User: The target is a YbjN domain-containing protein from a Hyphomonadaceae bacterium. Where does this 81-residue minibinder sit on it?

Target: MKWSQIVGLAFLSSVFFCQAANAANAKATDPNSFVAALQAKGYVANIDSDAQADPMIITASGGLTVSIIFNGCERRSNCTYVKFVVSLKCDGVETECKAAIGNWQKEENFAGAVYLEEHKSLAMYHYMVTGVEGVSPDAVIGTIEYLMSDLRALESNIIALKPRR

Starting binder: SKMTPEEKREQLEAILANSNGDLEDFAEDFRVKLQVYLGSKAVEVFDELYEEHKEEYENASEEELLKQFEELFEYLEEKIQ

The predicted pose of the binder on its target:
């Protein structure tokens, strides 16, 4: 290939690919669009490859795993909405976790919270419908940021409820 | 995944402020943070290290305490994950 052709392709490639990170909306019908949106914003993103389950994306924020669980699916595909989930471990502080969740559920918050007895953990969650048009990468990241802000608030409530010796 | 150093420092500063200079209150609040982020194994390791270094912590400045606990948090993240 001649140098003149390489120069032309490289210029086009460099400009186009450098800007493509902001091009695509995330759609529940296409889990890879969520991976692309997360990666474009500097997040790790992996799809759970278990063919026996609905799609799930694993990402991370604030030292915790954040799961994006696909819902409203037709035979484990063509999903219509997602649930963002982050968890805290509650073994050793189960009473405090349950009390903090009870208080949390009495207020209007961005994220819901539930206690999971079988895992001795809590989960915070937020649902998102993407529609035909999907949602921007900024909306995906903003949802994670609000979820993590609420997690920090719930954690602070747990700490405050723990009796000091 | 790990907290950034800045996130760790910010959270430790908040815990220290709420402890009003009481080392045991600081350690109790830190223990809860370890519990909910890393689980009971991290707390067990912390309890051993805390008892081993308690006299050092009692004599540490606030800055040295924050630096040592930030390093300890990072160590526990690596060990447990």
């Amino acid at each position: 290939m001649k140098w003149s052709q390489i120069v032309g392709l490289a210029f086009l490639s460099s400009v186009f690919f450098c800007q493509a990170a902001n091009a695509a909306n995330a759609k529940a019908t296409d889990p890879n669009s969520f991976v692309a949106a997360l990666q474009a914003k500097g997040y790790v993103a992996n799809i759970d490859s278990d063919a026996q389950a609905d799609p799930m994306i694993i990402t991370a924020s604030g030292g915790l795993t954040v799961s994006i669980i696909f819902n409203g699916c037709e035979r484990r595909s063509n999903c219509t909405y997602v649930k963002f989930v982050v968890s805290l471990k509650c073994d050793g502080v189960e009473t405090e976790c349950k009390a903090a969740i009870g208080n949390w559920q009495k207020e209007e918050n961005f994220a819901g919270a539930v206690y999971l007895e079988e895992h001795k953990s809590l989960a915070m969650y937020h649902y998102m419908v993407t529609g035909v048009e999907g949602v921007s990468p900024d909306a995906v990241i903003g949802t994670i940021e609000y979820l993590m802000s609420d997690l920090r608030a719930l954690e602070s409530n747990i700490i405050a409820l723990k009796p000091r010796r | 995944s790990k907290m950034t150093p800045e996130e760790k420092r910010e959270q430790l500063e908040a815990i220290l402020a709420n402890s009003n200079g009481d080392l045991e209150d600081f350690a109790e609040d830190f223990r809860v943070k370890l519990q909910v982020y890393l689980g009971s194994k991290a707390v067990e390791v912390f309890d051993e290290l805390y008892e081993e270094h308690k006299e050092e912590y009692e004599n540490a400045s606030e800055e040295e305490l924050l630096k040592q606990f930030e390093e300890l948090f990072e160590y526990l993240e690596e060990k447990i994950q």

Expert: The site spans the target's helical residues Glu155, Ile158 and Ile159, strand residues Leu64, Leu88 and Lys89, and loops bearing Gly62, Asp91 and Arg164. Every structure and effect here is computed, with no binding measurements behind it.

User: Binder Met3, in a loop, grazes target Gly62 and Gly63. What does Met3 to Tyr do?

Expert: Computed binding goes down sharply. The tyrosine rests against both glycines and hydrogen-bonds to the Gly62 backbone, but binder Gln35 loses a hydrogen bond to target Asp91, and binder Val36 loses contact with target Leu88. Accommodating the tyrosine may pull the binder's second helix out of position.

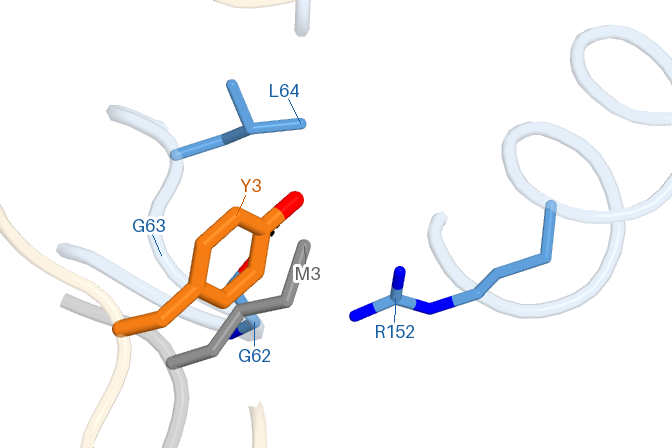
Met3 to Tyr near target Gly62 and Gly63, with the old side chain gray, the new one orange and target residues blue. Here and below, any dashes link polar atoms that lie close in one sampled model; the discussion ignores those that don't recur across predictions.

User: In that second helix, Asp29 touches target Ile159 and forms a salt bridge with Arg164. How about Asp29 to Trp?

Expert: The swap is predicted to impair binding severely, and the variant has no reliable placement. Losing the charge pair while adding a bulky ring is a plausible cause.

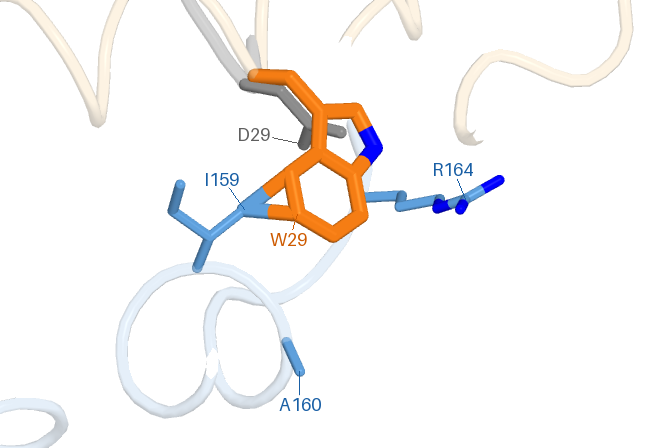
Asp29 to Trp, with target Ile159 and Arg164.

User: Binder Glu28, next door, pairs with target Arg165. What happens with Glu28 to Asn?

Expert: Computed binding falls steeply, leaving the binder's position uncertain. Asparagine is shorter and neutral, so it cannot keep the salt bridge, though that alone may not explain so large a drop.

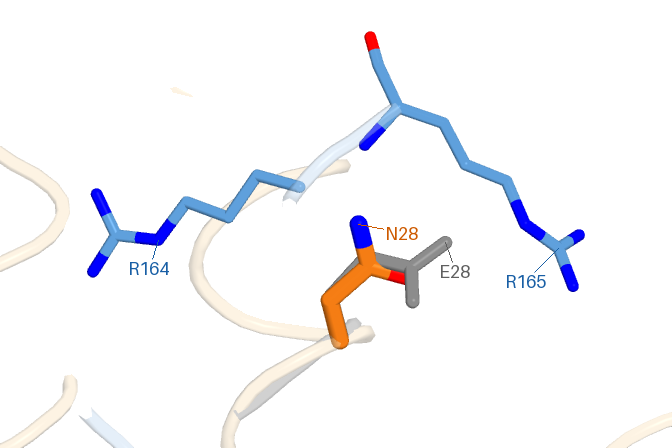
Glu28 to Asn, overlaid on the earlier design's pose, with target Arg164 and Arg165.

User: Back at the binder's light contact with target Gly62 and Gly63, what about Met3 to Phe?

Expert: Predicted binding is about unchanged, so the starting design remains the current lead. The ring lies against both glycines and target Arg152, while binder Ser1 reaches target Leu64. Since a ring is tolerated, tyrosine's hydroxyl may have caused the earlier trouble.

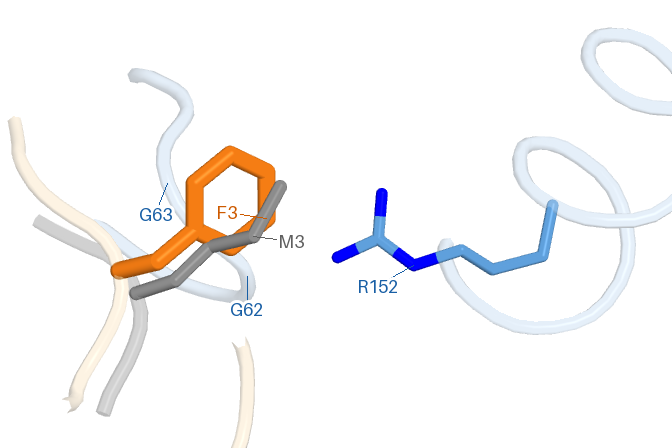
Met3 to Phe, with target Gly62, Gly63 and Arg152.

User: Asn18, in the binder's first helix, brushes target Arg164. How does Asn18 to Gly fare?

Expert: Computed binding holds roughly steady, and the swap is not kept. The glycine backbone hydrogen-bonds to Arg164, and the asparagine side chain seems to contribute little.

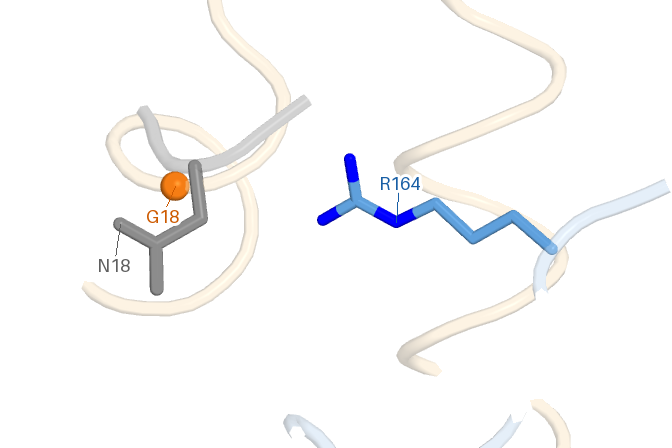
Asn18 to Gly, with target Arg164.

User: Binder Gly39 sits in a loop, just within reach of target Lys89. And Gly39 to Arg?

Expert: Predicted binding goes far down, with no dependable bound arrangement. The loop may need glycine's backbone freedom, or the added positive charge may repel Lys89.

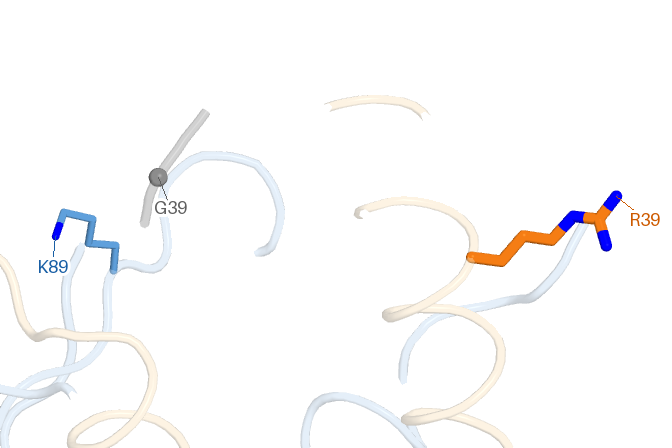
Gly39 to Arg, overlaid on the earlier design's pose, with target Lys89.

User: Ser19, in the binder's first helix, has only marginal contact with target Arg164. What follows from Ser19 to Lys?

Expert: It is predicted to impair binding. The lysine brings a positive charge near Arg164, and binder Asp25 stops packing against that arginine. Repulsion probably disturbs the patch.

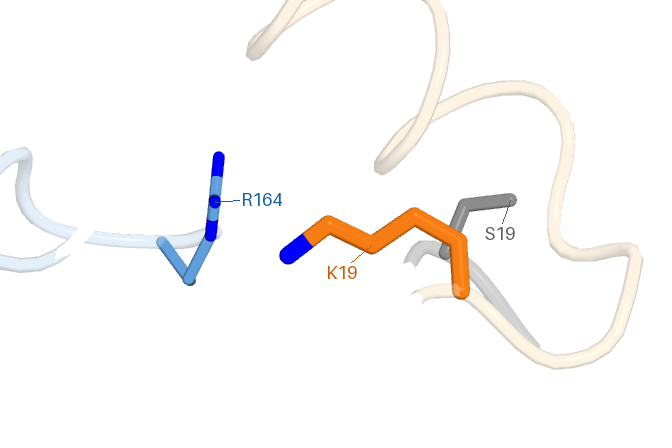
Ser19 to Lys, with target Arg164.

User: Val36, in the binder's second helix, rests on target Leu88 and Glu155, and shares a backbone hydrogen bond with Lys89. What does Val36 to Arg do?

Expert: A large loss of binding is predicted, and no trustworthy pose emerges. A long, charged side chain probably fits poorly among the hydrophobic residues around Leu88.

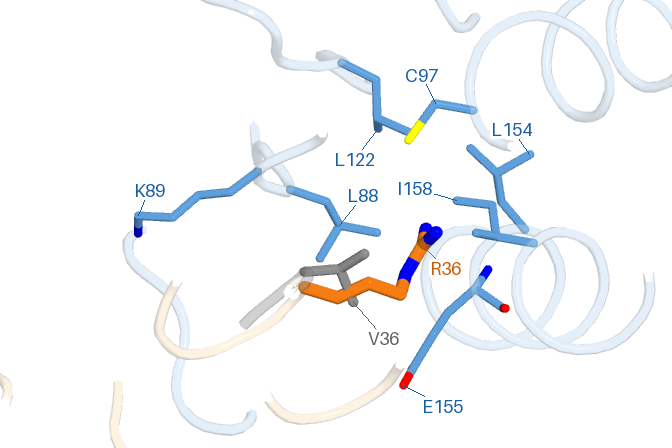
Val36 to Arg, overlaid on the earlier design's pose, with target Leu88, Lys89, Glu155 and Ile158.

User: Earlier in that helix, binder Asp25 both lies against target Arg164 and salt-bridges to it. What about Asp25 to Asn?

Expert: Computed binding hardly moves, so Asp25 stays. The asparagine still touches Arg164 and hydrogen-bonds to the backbone of target Arg165, while binder Glu28 gains a salt bridge with target Lys162. These may offset the lost charge pair.

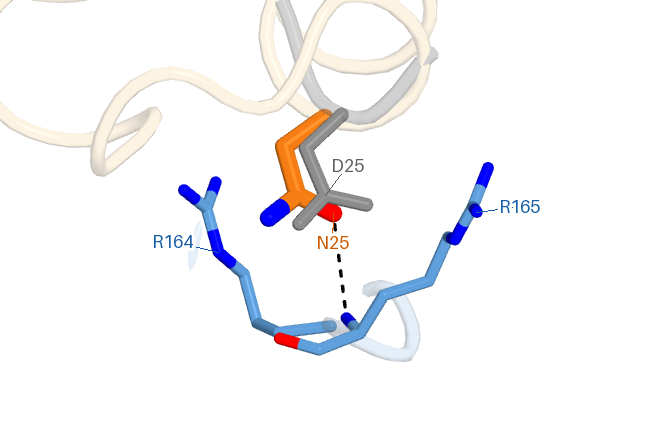
Asp25 to Asn, with target Arg164 and Arg165.

User: Returning to the binder valine that sits against target Leu88 and Glu155, how does Val36 to Leu fare?

Expert: Computed binding goes up by a wide margin, and this variant becomes the current lead. The leucine keeps the Leu88 contact and the backbone hydrogen bond with target Lys89, and now nestles against target Ile158 instead of Glu155. One carbon larger than valine and still nonpolar, it probably fills this hydrophobic spot more fully, without the cost of burying a charge as arginine would.

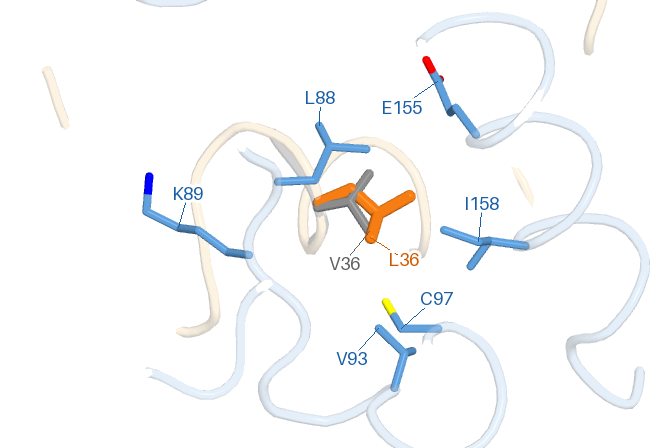
Val36 to Leu, with target Leu88, Lys89, Glu155 and Ile158.

User: Glu7, in the binder's first helix, only skims target Gly62. With Leu36 in place, what happens with Glu7 to Arg?

Expert: The swap is predicted to impair binding relative to the current lead, so Glu7 stays. The new arginine lies close to target Arg152. Binder Met3 does settle against Gly62, but repulsion between the two positive side chains likely outweighs that gain.

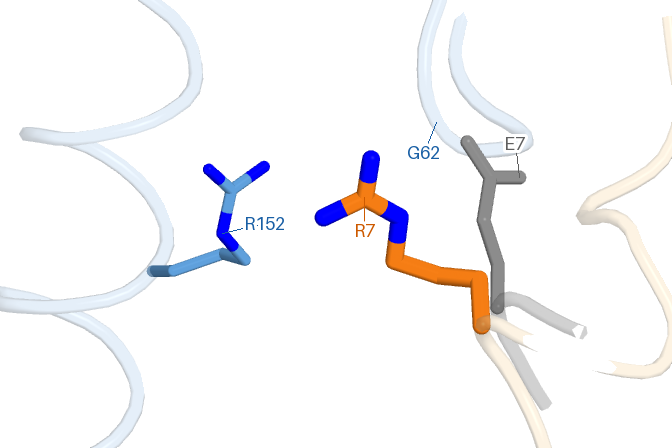
Glu7 to Arg, with target Gly62 and Arg152.

User: Further along the same helix, binder Ile15 has no consistent contact with the target. How about Ile15 to Leu?

Expert: Computed binding goes up, and Leu15 joins Leu36 in the current lead. The leucine just reaches target Ile159. Elsewhere, binder Gln35 and Ser40 each lose a hydrogen bond to target Asp91, and Gln35 comes away from target Val93. These contacts do not readily explain the gain. Leucine generally suits a helix better than isoleucine does, so it may help the binder's own fold.

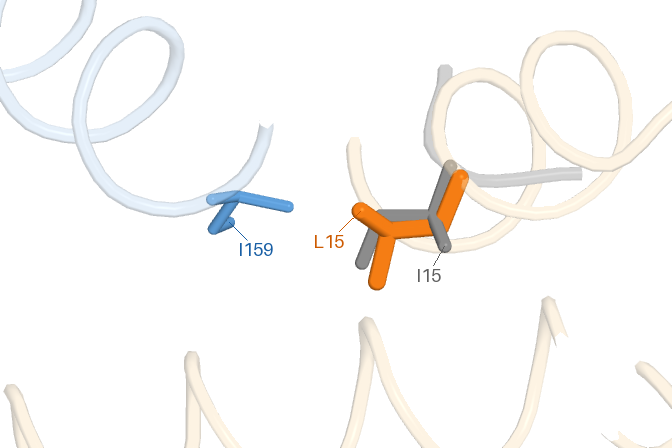
Ile15 to Leu, with target Ile159.

User: In the current lead, binder Asp29 still touches target Ile159 and pairs with Arg164. What does Asp29 to Tyr do?

Expert: Predicted binding goes down. The tyrosine keeps the Ile159 contact but makes no salt bridge. Nearby, binder Glu28 switches its charge pairing from target Arg165 to Lys162, and binder Asp25 hydrogen-bonds to the Arg165 backbone. This rearrangement apparently fails to replace the link to Arg164.

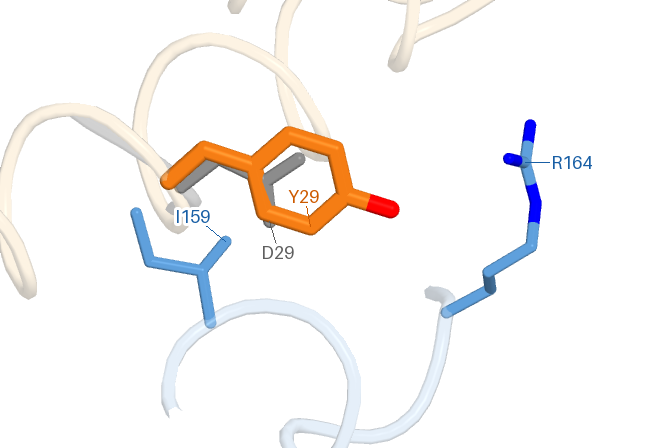
Asp29 to Tyr, with target Ile159 and Arg164.

User: And at that same spot between target Ile159 and Arg164, what follows from Asp29 to Leu?

Expert: This is also predicted to impair binding, so Asp29 stays. The leucine lies against both Ile159 and Arg164, and binder Leu15 closes in on Ile159, but the salt bridge to Arg164 is gone, as is the one from binder Glu28 to target Arg165. Tryptophan, tyrosine and leucine all remove the negative charge and all fare worse, which suggests that charge matters more here than added hydrophobic surface.

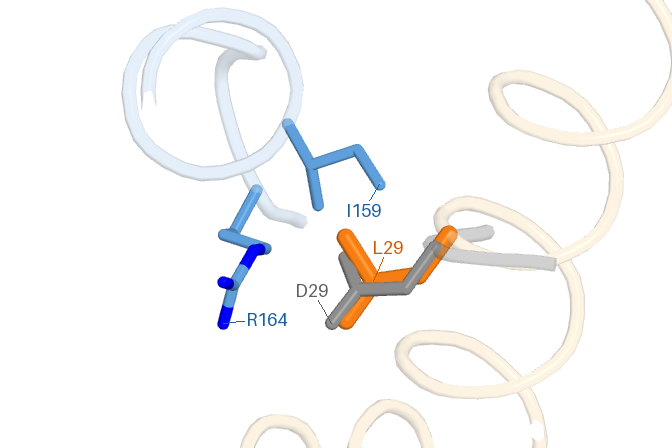
Asp29 to Leu, with target Ile159 and Arg164.

User: Tyr37, in the binder's second helix, contacts target Leu64, Leu88 and Glu155, and hydrogen-bonds to that glutamate. What about Tyr37 to Arg?

Expert: The swap is predicted to improve binding, and it is carried forward. The arginine gives up Leu88 but stays against Leu64, forms a salt bridge with Glu155 and hydrogen-bonds to the backbone of target Gly62. Binder Ser1 gains a backbone hydrogen bond with target Gly63, and binder Lys33 meets target Ile159. Pairing with the acidic Glu155 is a likely source of the gain. Meanwhile target Arg165 loses both its salt bridge with binder Glu28 and its closeness to the like-charged binder Arg31, so that bridge seems dispensable in this variant.

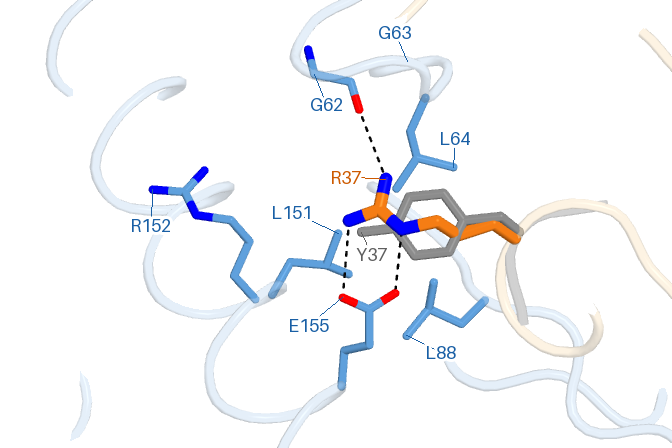
Tyr37 to Arg, with target Gly62, Leu64, Leu88 and Glu155.

User: Which design comes out best overall?

Expert: The one combining Ile15 to Leu, Val36 to Leu and Tyr37 to Arg. Its computed binding is far better than that of the starting design, and its interface is predicted with confidence.

Final binder: SKMTPEEKREQLEALLANSNGDLEDFAEDFRVKLQLRLGSKAVEVFDELYEEHKEEYENASEEELLKQFEELFEYLEEKIQ

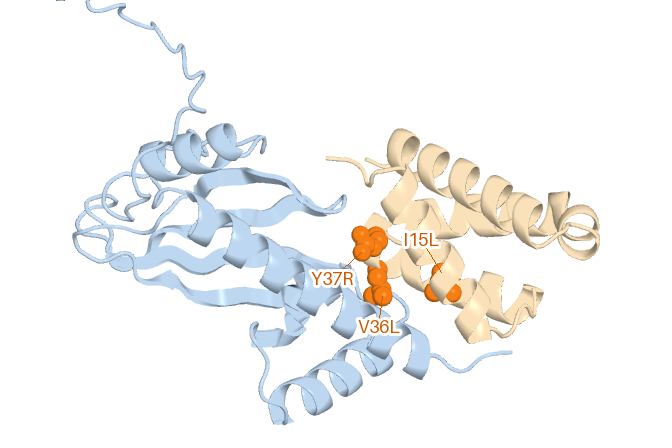
The whole final complex, with the target pale blue, the binder pale orange, and the changed side chains Leu15, Leu36 and Arg37 as orange spheres.

User: So what does this target want from a binder?

Expert: The predictions favor an interface carried by the binder's second helix. Its nonpolar center is Leu36 against target Leu88 and Ile158, and Val32 against target Ile159, backed by Leu15 from the first helix. Matching charges flank it: binder Lys33 and Arg37 pair with target Glu155, and binder Asp25 and Asp29 with target Arg164. Position 29 appears to need its acid, whereas position 25 tolerates asparagine.

The predictions also favor keeping binder Glu28 and the loop residue Gly39. They weigh against arginine at binder position 36, hydrophobic replacements at 29, tyrosine at 3, and positive charges at 7 and 19, which face the target's Arg152 and Arg164.